Interviewer: The binder covers a helical surface on its target, an inhibitor of a toxin/antitoxin system, where nonpolar side chains lie among polar and charged ones.

The target sequence is: MSQVAETIRLSDTADQWNRRVHINVRSGKATMVYRWKDSKSSKNHTQRMTLTDEQAFRLVNALTKAAVTAIHEAGRVNEAMAILDKIDS

The starting design, an 84-residue minibinder, is: SLKDIPDNAEKVIDAAKKKESFKKLSKESQEKLVKNSRKLLKKFGYRGLYDLHAGDDEKIKAEIAMSMSPKQLFYAHALLPVLQ

What is on that surface?

Designer: It runs from the target's Glu54 to Asp88 and includes nonpolar Phe57, Val68, Val77, Met81 and Leu84. All structures and binding outcomes here are computed, not measured. Each mutant is made from and compared with the template, meaning the best design so far.

Interviewer: Gain, loss or no change from F74E in the binder?

Designer: A predicted loss. The binder's Phe74, in helix 6, rests against the target's Val68, Ala80, Met81 and Leu84. With glutamate there, the complex cannot be modelled with confidence. The likely reason is that a charged group gives up water on entering this nonpolar patch and finds no partner to compensate.

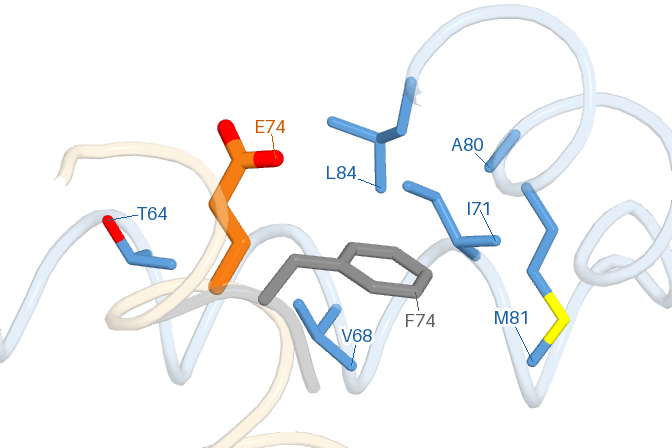
F74E overlaid on the template's pose, with the old side chain gray, the new one orange, and target residues including Val68, Met81 and Leu84 blue. In every panel, a dashed line is a polar contact in that particular model; a bond that most other predictions lack is treated as absent in the text.

Interviewer: Is the combination of A15I, K19S and M66K something I'd regret ordering?

Designer: No, it improves predicted binding, and this mutant becomes the template. Binder position 66, in helix 5, lies against the target's Phe57 as either methionine or lysine, whose long chain can also cover a ring. Binder positions 15, in helix 1, and 19, in a loop, have no lasting contact with the target before or after. The contacts don't explain the gain, and no single replacement can take the credit.

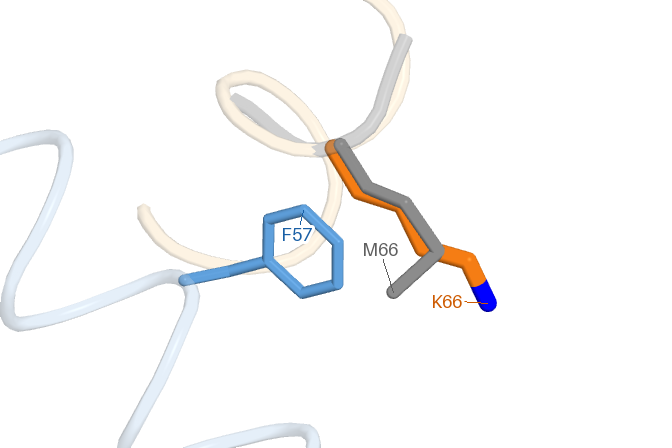
M66K beside the target's Phe57.

Interviewer: What does F74E do to affinity on this new template?

Designer: It lowers predicted affinity sharply. The ring that covers the target's Val68, Ala80, Met81 and Leu84 is gone, and again no reliable arrangement emerges. The replacements carried forward apparently don't make a charge tolerable here.

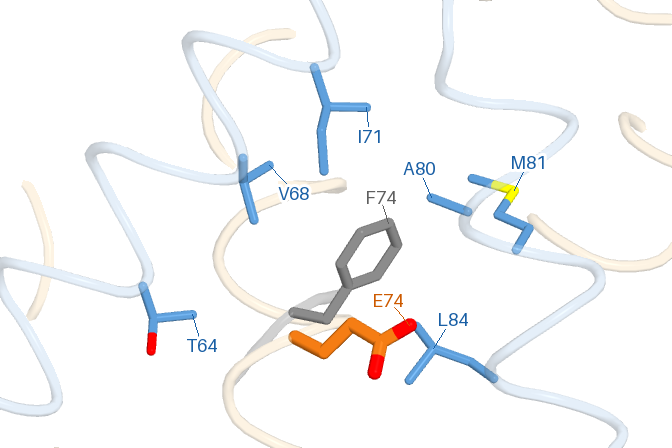
F74E overlaid on the template's pose, near the target's Val68, Ala80, Met81 and Leu84.

Interviewer: Would the binder bind better or worse after E58I, F74I and V82A?

Designer: Far worse, the prediction says, and its placement becomes uncertain. The binder's Glu58, in helix 5, forms a salt bridge with the target's Arg58, which isoleucine cannot do. At binder position 74, isoleucine stays nonpolar but may fill the space poorly compared with a broad ring. The binder's Val82, in helix 6, only grazes the target's His72. Their shares of the loss can't be separated.

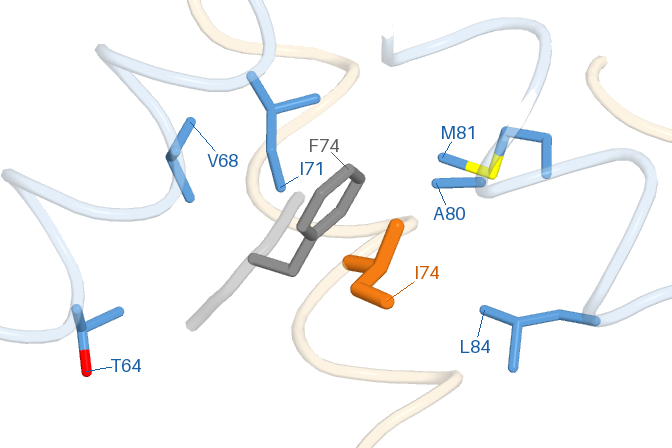
F74I among the target's Val68, Ala80, Met81 and Leu84.

Interviewer: Gain, loss or no change from K32R?

Designer: No real change is predicted, so the template stays. The binder's Lys32, in helix 3, touches the target's Met81 and forms a salt bridge with Asp85. Arginine keeps both and also reaches the target's Ala82, while the binder's Ser26 hydrogen-bonds to target Asn78 through its side chain instead of its backbone. Either long, positive residue seems to serve.

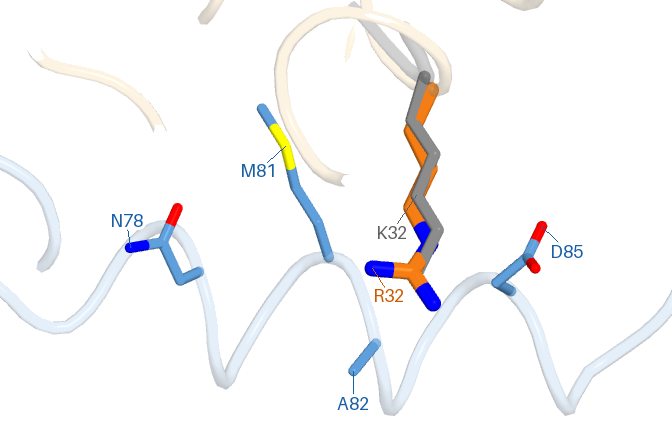
K32R with the target's Asn78, Met81, Ala82 and Asp85.

Interviewer: Would I regret ordering H53E, binding-wise?

Designer: Probably; predicted binding gets worse. The binder's His53, in helix 4, leans on the target's Lys65 and makes a backbone hydrogen bond to it. Glutamate keeps both contacts and adds a salt bridge, so the contacts alone don't explain the loss. Perhaps the ring covers the lysine's chain better, and an ion pair competing with water adds little.

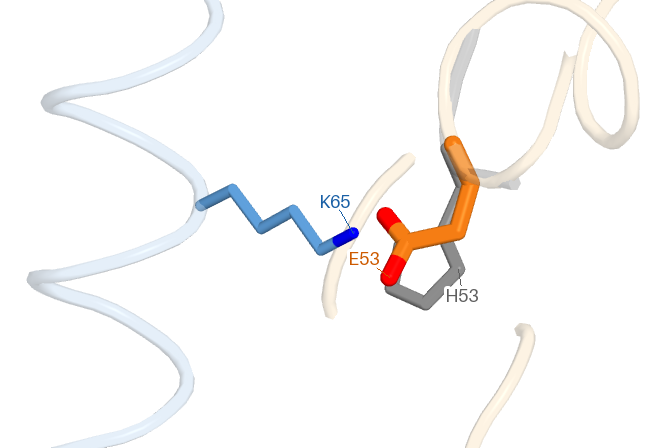
H53E beside the target's Lys65.

Interviewer: What does L52R do to the binder's affinity?

Designer: It lowers the computed affinity greatly. The binder's Leu52, in helix 4, sits against the target's Asn61 and hydrogen-bonds to it through the backbone. The mutant has no dependable bound structure. Arginine could in principle make the same backbone bond, so I suspect its length or charge fits badly.

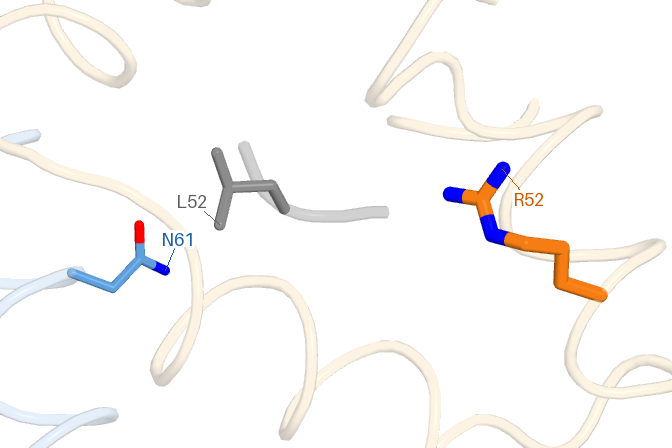
L52R overlaid on the template's pose, beside the target's Asn61.

Interviewer: Would binding be better or worse after H53Q?

Designer: Worse, as modelled. Glutamine retains histidine's backbone bond and contact with the target's Lys65. Elsewhere, binder Leu73 picks up target Val60, and binder Pro81 picks up target His72, so the contacts again don't account for the loss. Since neutral glutamine also falls short, the missing ring is a more plausible explanation than charge.

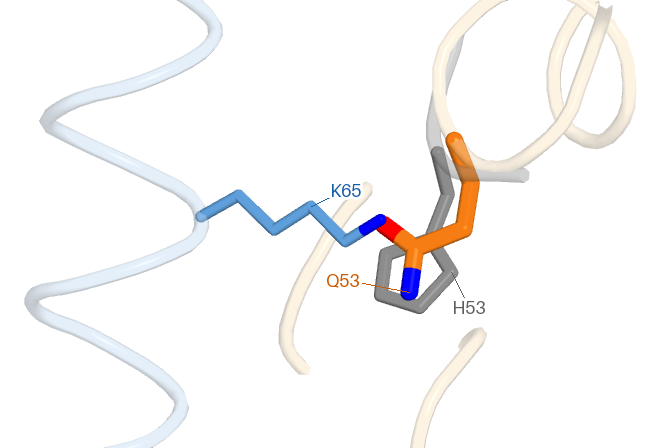
H53Q beside the target's Lys65.

Interviewer: Is H77R a gain, a loss or no change?

Designer: A large predicted loss. The binder's His77, in helix 6, hydrogen-bonds to the target's Asn61 while nestling against Thr64, Lys65 and Val68. With arginine, the binder can't be placed confidently. A compact polar ring probably suits this spot, whereas arginine needs more room and brings positive charge near the target's Lys65.

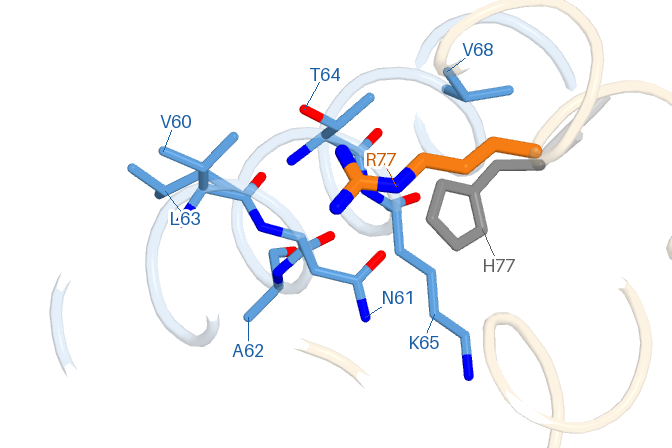
H77R overlaid on the template's pose, near the target's Asn61, Thr64, Lys65 and Val68.

Interviewer: Is P81V something I'd regret ordering?

Designer: No, binding is expected to improve, and this becomes the template. The binder's Pro81, in helix 6, hardly reaches the target's His72, while valine settles against it. The binder's Ser26 also gains a hydrogen bond to target Asn78. Better packing may be the cause, and removing proline may also steady the helix by restoring a backbone hydrogen-bond donor.

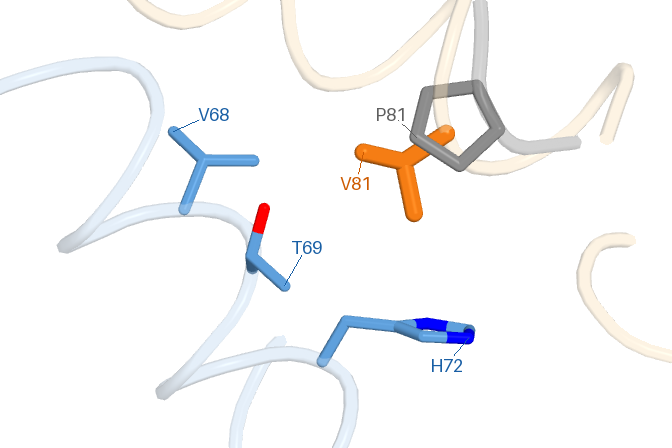
P81V with the target's Val68, Thr69 and His72.

Interviewer: What do S26T, S29L and L52F together do to affinity?

Designer: They lower it steeply in the prediction. The binder's Ser26, in a loop, and Ser29, in helix 3, both hydrogen-bond to the target's Asn78 through their side chains. Thr26 keeps only a backbone bond, and Leu29 trades its bond for packing against target Asn78 and Met81. Binder Phe52 preserves leucine's contacts with target Asn61. However, binder Ala65 loses that asparagine, and binder Lys71 and Tyr75 lose target Leu84. The missing hydrogen bonds are plausible culprits, though no replacement is isolated.

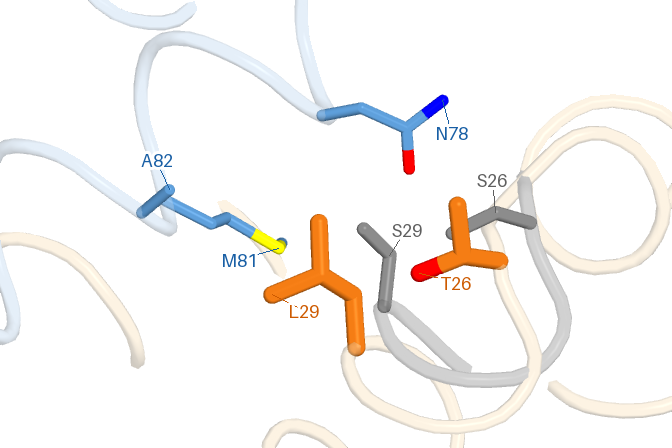
S29L and S26T with the target's Asn78, Met81 and Ala82.

Interviewer: Would the binder do better or worse after K32V, H53N and Y75Q?

Designer: Worse, by the prediction. Binder Val32 still touches the target's Asp85, but Asn53 keeps only the backbone bond to target Lys65. In helix 6, the binder's Tyr75 covers target Met81 and Leu84, whereas glutamine makes no persistent contact. New interactions, including a salt bridge from binder Lys35 to target Asp85, don't make up the difference. Losing the packing of both rings may be the cost.

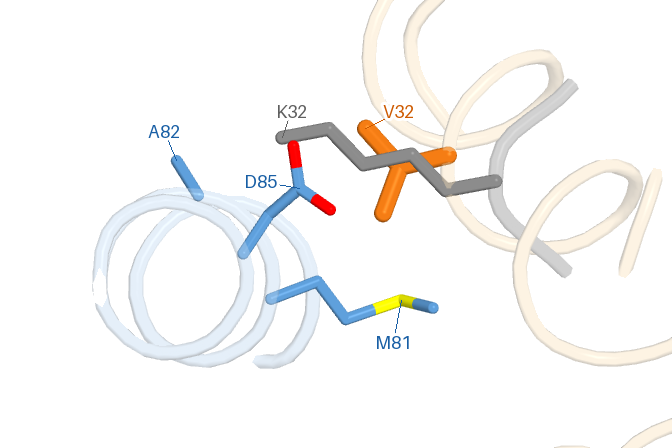
K32V with the target's Met81, Ala82 and Asp85.

Interviewer: Gain, loss or no change from H77R, now that the template has Val81?

Designer: Again a large computed loss. Histidine bonds to the target's Asn61 and fits against Thr64, Lys65 and Val68, while the arginine mutant yields no trustworthy complex. Valine one helical turn away doesn't appear to rescue it.

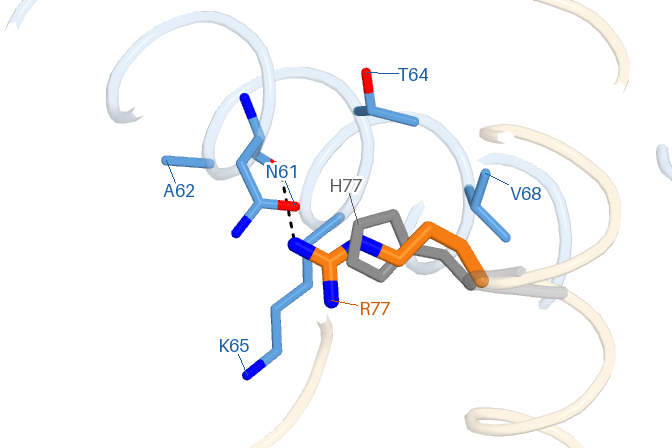
H77R among the target's Asn61, Thr64, Lys65 and Val68.

Interviewer: Would I regret ordering E58D, H77Q and V81Y together?

Designer: Probably; modelled binding weakens. Yet binder Asp58 keeps the salt bridge to target Arg58, binder Gln77 reproduces histidine's contacts, and binder Tyr81 touches target Thr69 as well as His72. Elsewhere, binder Leu73 gains target Val60 and Thr64, while binder Ala65 loses target Asn61. These contacts offer no clear explanation, and keeping the same partners need not mean fitting them equally well.

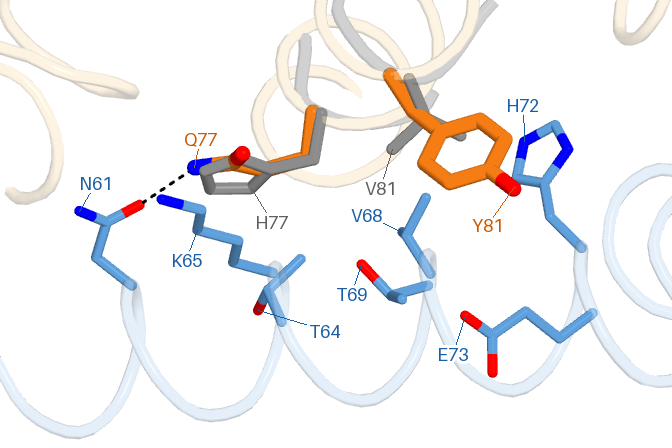
H77Q and V81Y with target residues including Asn61, Lys65, Thr69 and His72.

Interviewer: What does A78L do to affinity for the target?

Designer: It raises predicted affinity, and this mutant becomes the template. The binder's Ala78, in helix 6, just brushes the target's Val68. Leucine reaches target Val68, Val77 and Met81, probably filling spare nonpolar space while suiting the helix. Nearby, binder Ser29 gains contact with target Met81 as binder Leu33 loses it.

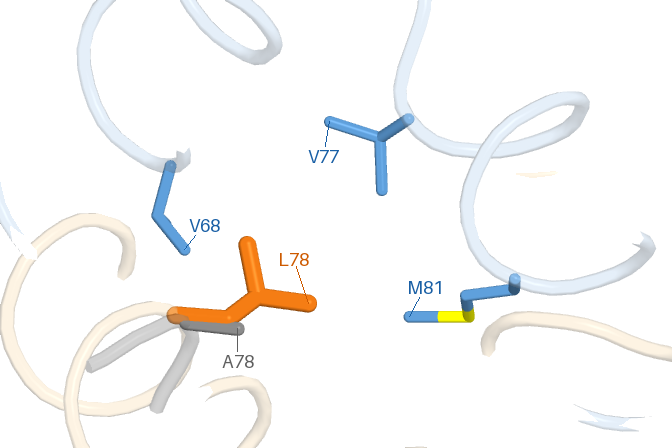
A78L with the target's Val68, Val77 and Met81.

Interviewer: Would it bind better or worse after L78P?

Designer: Far worse, as computed. Proline keeps leucine's contact with the target's Val68 but gives up Val77 and Met81. Among other shifts, binder Ser21 loses a hydrogen bond to target His72, and binder Ser26 loses its backbone bond to target Asn78. Proline likely both leaves a gap and distorts helix 6.

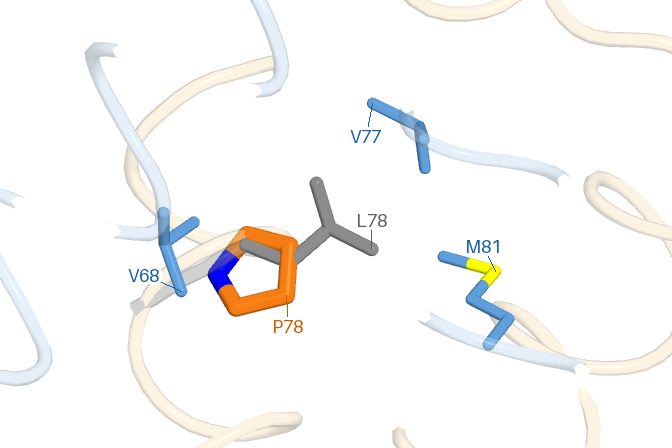
L78P with the target's Val68, Val77 and Met81.

Interviewer: Gain, loss or no change from N36Y, H53Y and I60K?

Designer: Essentially no predicted change, so the template stays. Binder positions 36, in helix 3, and 60, in helix 5, make no consistent target contact either way. Binder Tyr53 keeps histidine's packing and backbone bond with target Lys65. That fits a preference for a ring, although the accompanying replacements could mask an effect.

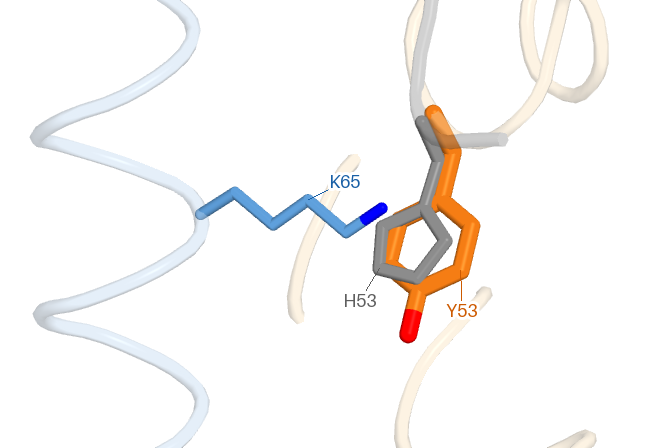
H53Y beside the target's Lys65.

Interviewer: Which design comes out best overall?

Designer: The one carrying A15I, K19S, M66K, A78L and P81V. It is predicted to bind far better than the starting design, and its interface is modelled with confidence.

Its sequence is: SLKDIPDNAEKVIDIAKKSESFKKLSKESQEKLVKNSRKLLKKFGYRGLYDLHAGDDEKIKAEIAKSMSPKQLFYAHLLLVVLQ

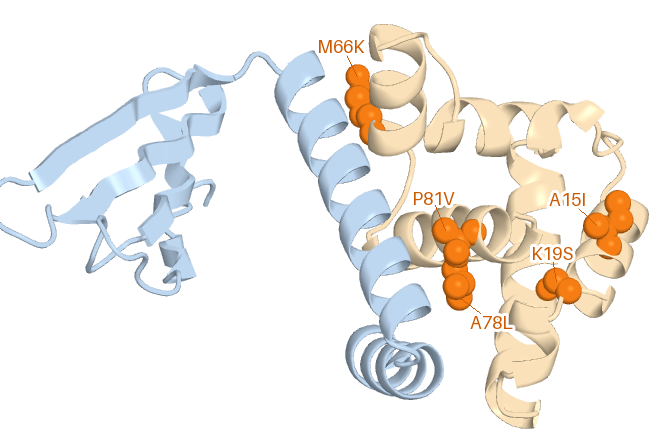
The whole final complex, with the target pale blue, the binder pale orange, and side chains that differ from the start as orange spheres.

Interviewer: So what does this target want from a binder?

Designer: The predictions favor a nonpolar core on binder helix 6, with aromatic Phe74 and Tyr75 and aliphatic Leu78 covering the target's Val68, Val77, Ala80, Met81 and Leu84. On the same helix, they favor compact, polar His77 bonding to target Asn61, and Val81 against target His72.

Around that core, they favor keeping binder Leu52 at target Asn61, and probably a ring at binder position 53 against target Lys65. Binder Ser26 and Ser29 at target Asn78, and binder Glu58 at target Arg58, also look worth keeping, though their support, like that for Tyr75, comes only from combined replacements.

On the binder, the predictions argue against glutamate at 74, arginine at 52 or 77, proline at 78, and glutamate or glutamine at 53, even when the replacement adds a salt bridge.